A binder for this site on a cupin type-2 domain-containing protein, from an unclassified betaproteobacterium, had to engage a surface built mostly of loops. Exposed backbone and charged groups lay beside hydrophobic side chains, so covering the nonpolar patches risked taking water from polar atoms that would then need new partners. An 88-residue helical minibinder was edited against this surface, and each variant was compared with the running best. All structures and outcomes were computed, and none was checked by experiment.

Target sequence: MAQLPPIRRVVVSEDDAGRSFIEQDGPPTVVRTVPERPGFKVVNLWATLGTPAYVRDVDRAREVQAIMPPLAGTVLRILDYPPEPRDLTETERRMRATFETFRDAERASGPNRHPGMHRTDSIDYVIVLAGEIYAVVDREETLLKAGDILIHRGTRHAWSNRSSEMCRLAFVMIDAVRTQEYAPRNP

Starting binder sequence: GEEEARELLEEIIEVAKYIREDRQALKFAILKMREFAFKFPDSPILRFDLVRLREIKDAEDAFDFFEDALEENGLDEQLARVREIRAR

Here is the predicted structure of the unmutated complex.
């Protein structure tokens, strides 16, 4: 299985005279793994608080404790997905461990097309950077390849890498509400 | 109008009951405060500080912000109600 190239993170800022410069150039600083899921990697590259964001705010990538961005904000993220085990029991074990690490995703209840089915209260822009992966939704699934783009709208989904190679996805997650009027959830 | 502004303020107070336990409620409160600021920028009832609103990170920040806005605008009845909600 070929390794994916290292991620390079370049951050541009302004000096006191308003001139642009490269503030950071190197590997990402916020990387999480799941021991039960070798090759799976979650890299937070940048995050914003609120909308509109303040262009000179601090980097909030380290404030993202699980999946969701800072309140009313965004997170830019890379996910590396290793080939999925053929054994469904092993796949389920890996998904359980993943969601124990990333607890703020709502795991799907009831019959599921895939053990990784979940949703978040966000709009997600997803770009396949390398390899290929199935985007699984309740009624169907589709294969995405490098260069393909998918948009989730707080929708139940799973990611299933059925190839023999690593897949890399870029995510921009945008904190969102589900309806225009609030109704409390019943226990 | 002022009637619509008061109705929106009441909606924000109602949502405040849930902002500690439901992140969706917290997001709704923030969105409704922004809506108030956009729809009623010159309201004699209340003005929200949009810079500070952007900086809310959690429910406690939201309560601090909302209570300060109510107090600064002399809305003593609404402030008492929000403080009672917060104290639960």
């Amino acid at each position: 299985m070929a390794q994916l190239p290292p991620i390079r993170r370049v951050v541009v800022s302004e000096d006191d005279a308003g001139r642009s410069f490269i503030e950071q150039d190197g590997p990402p600083t916020v990387v999480r793994t799941v021991p039960e899921r070798p090759g799976f990697k979650v890299v937070n590259l940048w995050a914003t608080l609120g909308t509109p964001a303040y262009v000179r705010d601090v980097d909030r990538a380290r404030e993202v404790q699980a999946i969701m961005p800072p309140l009313a904000g965004t997170v830019l993220r890379i996910l590396d997905y290793p080939p999925e085990p053929r054994d469904l029991t092993e796949t389920e074990r890996r998904m359980r461990a993943t969601f124990e690490t990333f607890r703020d995703a709502e795991r799907a209840s009831g019959p599921n097309r895939h053990p990784g089915m979940h949703r978040t209260d966000s709009i997600d822009y997803v770009i396949v950077l390398a390899g290929e992966i199935y985007a699984v939704v309740d009624r169907e699934e589709t294969l995405l390849k490098a260069g393909d783009i998918l948009i989730h709208r707080g929708t139940r989904h799973a990611w299933s890498n059925r190839s023999s190679e690593m897949c890399r996805l870029a995510f921009v997650m945008i904190d969102a509400v589900r309806t225009q009027e609030y109704a409390p959830r019943n226990p | 109008g002022e009637e619509e502004a008061r109705e929106l303020l009441e909606e924000i107070i109602e949502v405040a009951k849930y902002i500690r336990e439901d992140r969706q409620a917290l997001k709704f409160a923030i969105l409704k405060m922004r809506e108030f600021a956009f729809k009623f920028p010159d309201s004699p009832i209340l003005r929200f500080d949009l810079v500070r609103l952007r900086e809310i990170k959690d429910a406690e920040d939201a309560f601090d912000f909302f209570e300060d806005a109510l107090e600064e605008n002399g809305l003593d009845e609404q402030l008492a109600r929000v403080r009672e909600i917060r104290a639960r």

The first edit, Asp22Gln, altered a binder loop residue that lay against the target's Tyr182 and hydrogen-bonded to it. It was predicted to weaken binding, and the starting design remained the running best. The variant could not be placed with confidence, leaving its contacts unknown. The loop may have needed the shorter reach or the negative charge of aspartate.

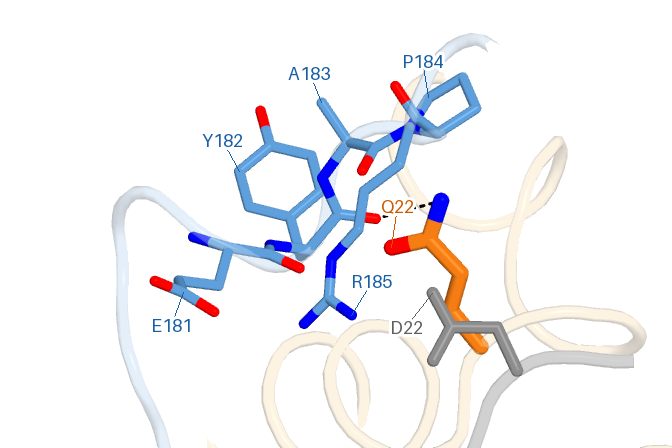
Asp22Gln near target residues Glu181 to Arg185, with the old side chain in gray, the new one in orange and the target's residues in blue. These views use one predicted model apiece and draw its polar contacts as dashes; the discussion ignores those that don't recur across predictions.

Leu26Phe and Leu31Met were introduced together in the binder's second helix, where Leu26 touched the target's Leu71 and Leu31 its Val177. The pair underperformed in silico and was dropped. No reliable complex emerged. Both replacements were hydrophobic, which suggested a problem of shape, although neither could be blamed individually.

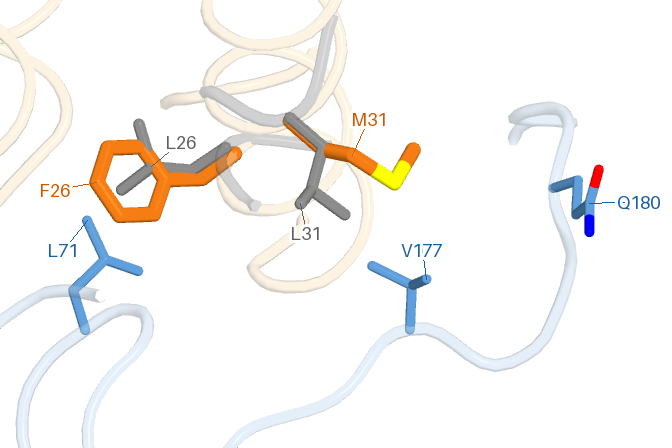
Leu26Phe and Leu31Met, laid onto the earlier design's pose, with target Leu71, Val177 and Gln180.

In the same helix, Lys27Arg replaced a lysine that lay against the target's Leu71, Asp175 and Ala176, formed a salt bridge with Asp175, and hydrogen-bonded to the backbone of Asp121 and Ala176. The modelled interface improved, and this variant became the running best. Arginine gave up those backbone bonds but formed salt bridges with both Asp121 and Asp175, packing against them and Val177. Its broad guanidinium group was probably better suited to spanning neighbouring carboxylates.

Other binder residues adjusted as well. Arg23 lost its contacts with the target's Pro69, Leu71 and Asp175, while Gln24 came to rest on Tyr182. The target's Glu181 gained a salt bridge from Lys32, but also a like-charged neighbour in Glu11.

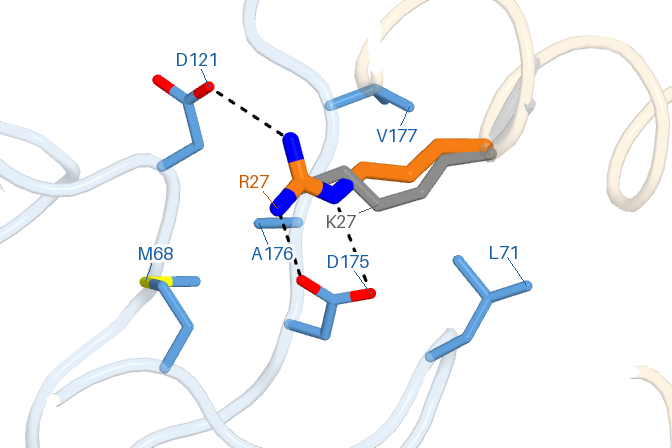
Lys27Arg among target residues including Asp121, Asp175, Ala176 and Val177.

Ile30Leu exchanged one isomer for another at a second-helix position touching the target's Leu71. The result was a large predicted loss, and isoleucine was kept. With no dependable model of the complex, the cause was uncertain. Because the edit moved a branch point while preserving size and hydrophobicity, the exact contour of the side chain seemed to matter.

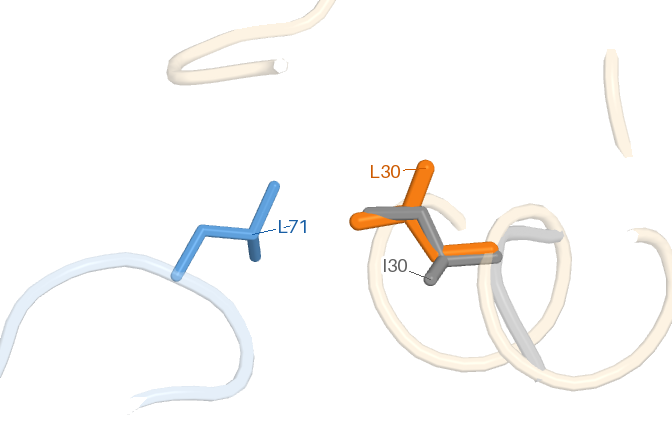
Ile30Leu beside target Leu71.

Phe28His changed a ring on the second helix that lay along the target's Val177 and the stretch from Thr179 to Tyr182. This variant was predicted to bind better and took over as the running best, now carrying Arg27 and His28. Histidine preserved most of the packing and added hydrogen bonds to the backbone and side chain of Thr179. The likely advantage was a flat ring that could cover the loop while also satisfying its polar groups.

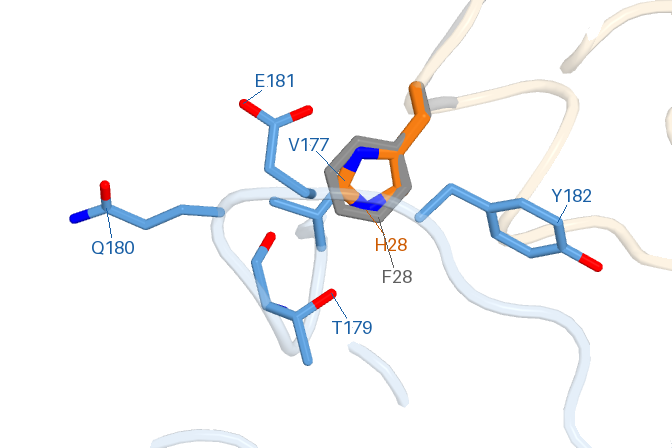
Phe28His with target Val177 and Thr179 to Tyr182.

On the binder's first helix, Tyr18Asn replaced a residue resting on the target's Tyr182 and Pro184. The modelled interface deteriorated, so the edit was not retained. Asparagine still reached Tyr182 but no longer met Pro184. Proline rings pack well against aromatic faces, and a small amide presumably offered too little surface.

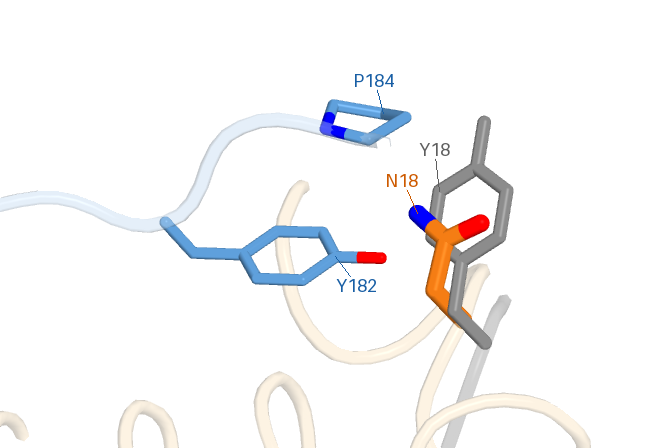
Tyr18Asn with target Tyr182 and Pro184.

Gln24Lys concerned a second-helix residue that, in the running best, hydrogen-bonded to the target's Asp121 and to the backbone of Ala176 and Arg178, while touching Val177, Arg178 and Tyr182. The edit was predicted to weaken binding severely and was discarded. Its binding geometry was unresolved. An amide both donates and accepts hydrogen bonds, whereas lysine only donates, so it may have been unable to sustain this network despite the nearby aspartate.

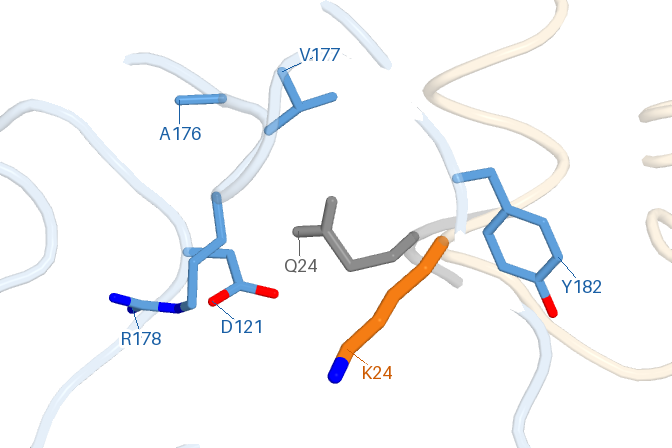
Gln24Lys with target Asp121, Ala176 to Arg178 and Tyr182.

Another variant combined Asp22Tyr with Ile56Phe, both in binder loops. Asp22 was hydrogen-bonded to the target's Tyr182, whereas Ile56 only grazed Leu49 and Leu71. The combination fell far behind the running best in silico and was set aside. It gave no trustworthy pose, and this comparison alone could not show which of the new rings was responsible.

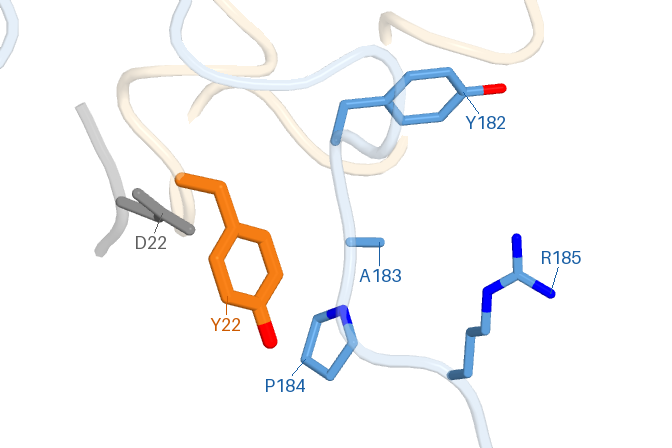
Asp22Tyr beside target residues Tyr182 to Arg185.

Arg54Thr shortened a residue of the binder's third helix that lay against the target's Gly50, Ala53 and Tyr54. A predicted loss followed, and arginine stayed. Threonine made only glancing contact with Leu49, Gly50 and Pro52. As the arginine had formed no salt bridge here, its value probably lay in a long, flexible chain that could stretch across the loop.

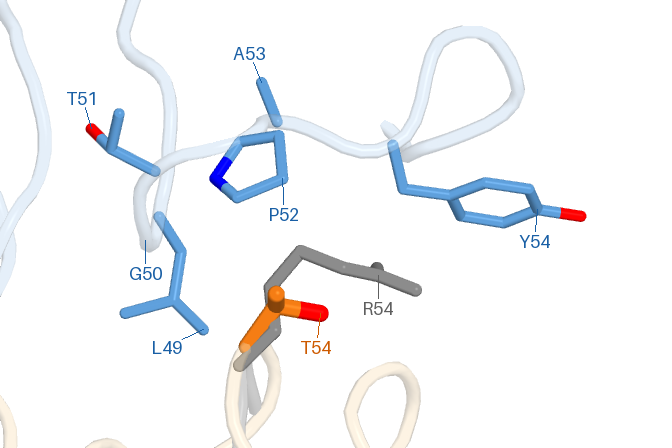
Arg54Thr against the target loop from Leu49 to Tyr54.

Arg54His placed a ring at the same position, again replacing the arginine that touched the target's Gly50, Ala53 and Tyr54. This variant was predicted to bind much worse and was also dropped. Histidine packed against Pro52 and hydrogen-bonded to its backbone, but the arginine's contacts were gone, and the binder's Lys57 no longer touched the target's Leu49. The new bond apparently could not compensate for the lost reach.

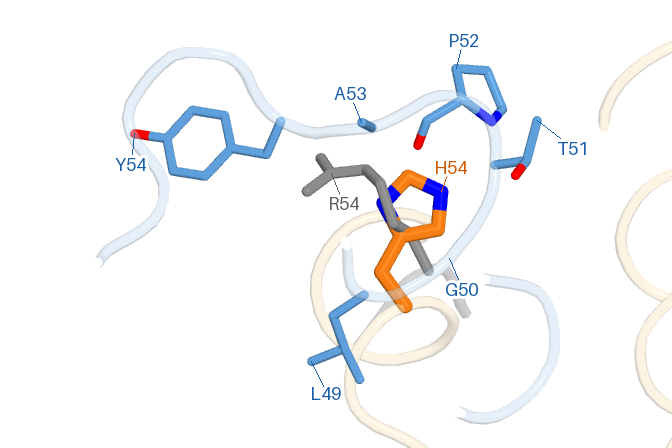
Arg54His against target residues Leu49 to Tyr54, including Pro52.

Tyr18Trp enlarged the binder's aromatic contact with the target's Tyr182 and Pro184. Predicted binding was essentially unchanged, and tyrosine remained in the running best. Tryptophan kept both contacts and extended to Pro187. Taken with the asparagine variant, this suggested that covering Tyr182 and Pro184 was useful but that reaching farther added little.

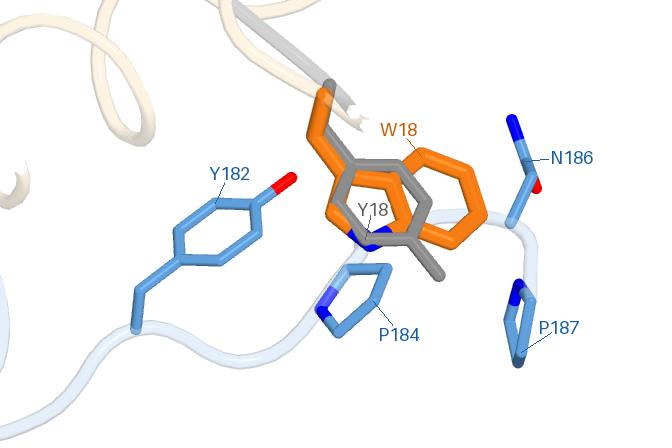
Tyr18Trp with target Tyr182, Pro184, Asn186 and Pro187.

Gln24Arg and Arg27Glu were then applied together. The binder's Gln24 had bonded to the target's Asp121 and the backbone of Ala176 and Arg178, and Arg27 had bridged Asp121 and Asp175. The modelled interface deteriorated sharply, and neither edit was kept. No convincing arrangement was found. Glutamate would be expected to repel the aspartates, and arginine, like lysine, could not accept hydrogen bonds as glutamine did, but the effects were not separated.

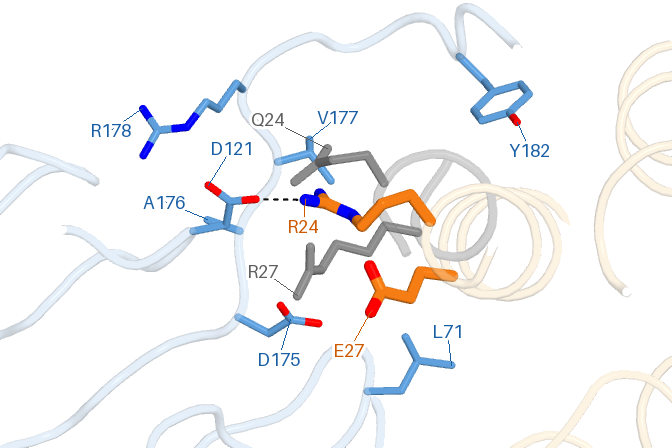
Gln24Arg and Arg27Glu with target residues including Asp121, Asp175, Ala176 and Arg178.

Val15Ile was paired with His28Gly. On the binder's first helix Val15 touched the target's Tyr182, while His28 bonded to Thr179 and packed along Val177 and Gln180 to Tyr182. This variant underperformed by a wide margin in silico and was abandoned. Its placement was uncertain. Glycine removed the ring entirely and tends to destabilize helices, making it a plausible cause, though a contribution from Ile15 could not be excluded.

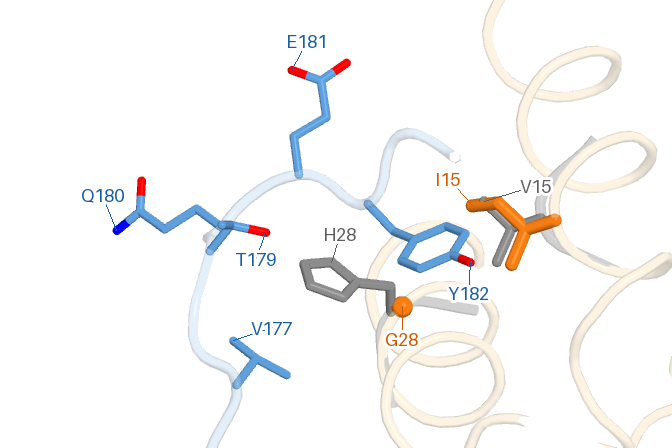
Val15Ile and His28Gly with target Val177 and Thr179 to Tyr182.

His28Asn substituted an amide for the ring that bonded to the target's Thr179 and covered the adjoining residues. It brought a large predicted loss, and histidine was retained. The model was too uncertain to assign contacts. Asparagine can imitate some of histidine's hydrogen bonding but has much less surface, so the variants at this position together pointed to a need for a ring, with polarity an added benefit.

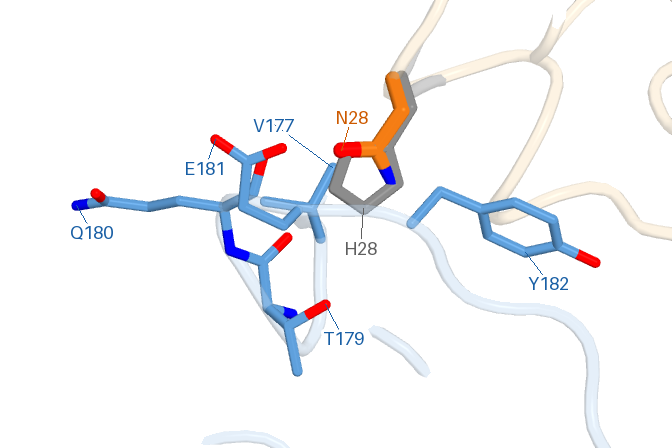
His28Asn with target Thr179 and the nearby Val177, Gln180, Glu181 and Tyr182.

Ala25Ile added bulk to the second helix where a methyl group met the target's Tyr182. Binding was predicted to weaken greatly, and alanine stayed. Although no credible pose was obtained, crowding was a reasonable inference, since binder residues 15, 18, 22, 24 and 28 already surrounded the same tyrosine.

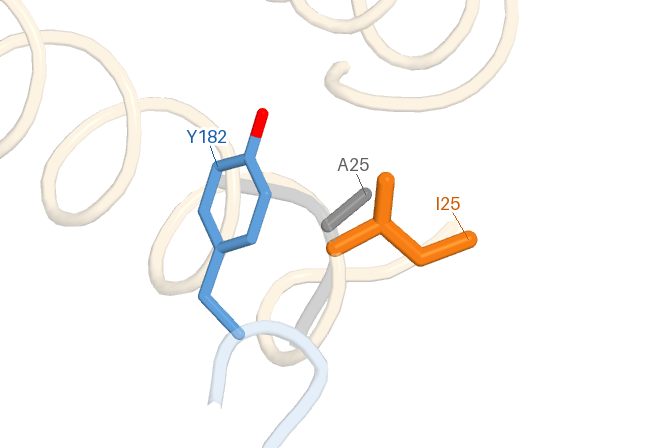
Ala25Ile beside target Tyr182.

Asp22Tyr was also examined alone, replacing the loop aspartate that touched and hydrogen-bonded to the target's Tyr182. The variant was predicted to bind far worse and was not carried forward. It again lacked a well-defined complex, and it showed that this edit could produce a large loss without Ile56Phe. Glutamine and tyrosine were both longer than aspartate and uncharged, so either size or charge could have been at issue.

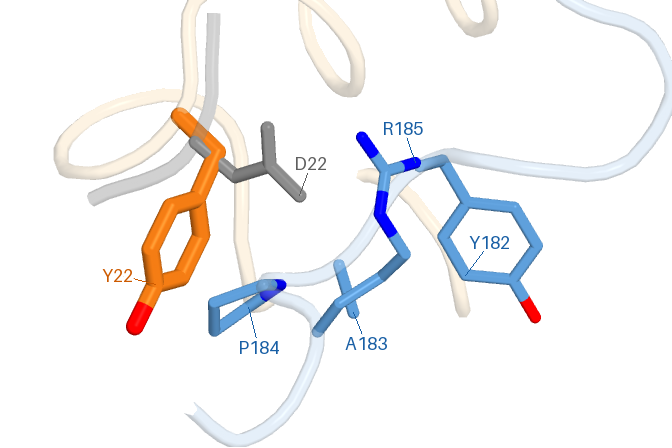
Asp22Tyr near target Tyr182, Ala183, Pro184 and Arg185.

Glu11Lys and Lys32Tyr changed the binder's contacts with the target's Glu181. Glu11, on the first helix, had placed a like charge near it, while Lys32, on the second, had formed a salt bridge with it. Together the edits outperformed the running best in silico, and both were adopted. Lys11 took over the salt bridge, and Tyr32 hydrogen-bonded to Glu181 and to the backbone of Tyr182. Farther away, the binder's Lys57 gained a salt bridge with the target's Glu63. Relief of repulsion and the added hydrogen bonds could both have helped, but neither edit was tested alone.

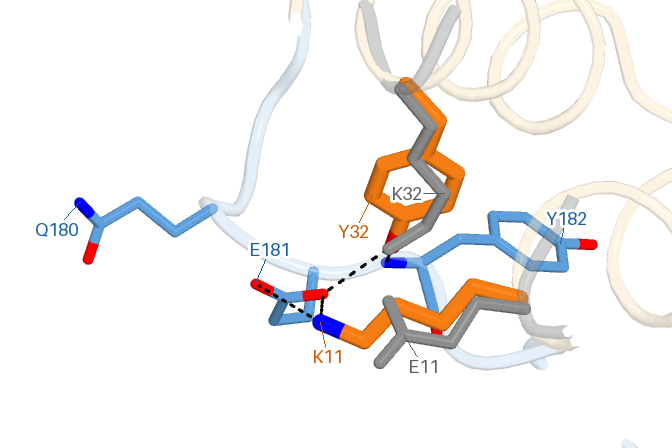
Glu11Lys and Lys32Tyr with target Gln180, Glu181 and Tyr182.

That variant was the best overall. Carrying Glu11Lys, Lys27Arg, Phe28His and Lys32Tyr, it had a confidently modelled interface and was predicted to bind far better than the starting design.

Final binder sequence: GEEEARELLEKIIEVAKYIREDRQALRHAILYMREFAFKFPDSPILRFDLVRLREIKDAEDAFDFFEDALEENGLDEQLARVREIRAR

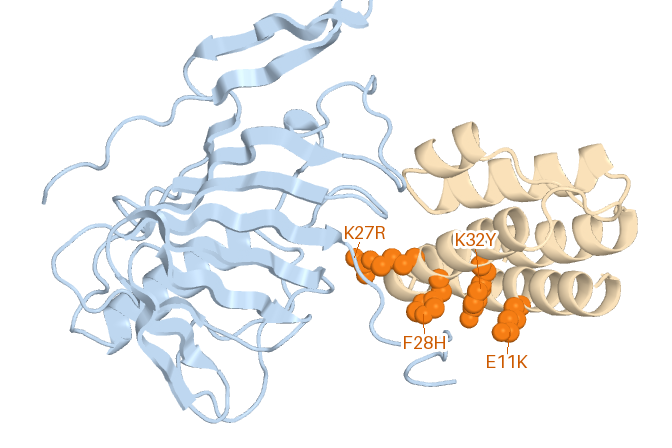
The whole final complex, with the target in pale blue, the binder in pale orange and the side chains that differ from the start as orange spheres.

The predictions favored a binder that followed the target's loop from Ala176 to Pro184 and enclosed Tyr182. That fit drew on a short acidic residue at binder position 22, a small one at 25, and an aromatic at 18 large enough to reach Pro184. The loop's exposed backbone was best served by glutamine at 24 and a hydrogen-bonding ring at 28. Arginine at 27 suited the target's Asp121 and Asp175, and lysine at 11 with tyrosine at 32, as a pair, suited Glu181. Elsewhere, the models preferred isoleucine at 30 against Leu71, the original pair of leucines at 26 and 31, and a long arginine at 54 across Gly50 and Tyr54.

The predictions argued against extra bulk at 22 or 25, a positive side chain at 24, loss of the ring at 18 or 28, and a shorter residue at 54. What they favored was complementary charge and hydrogen bonding, added without disturbing the close fit of the existing side chains.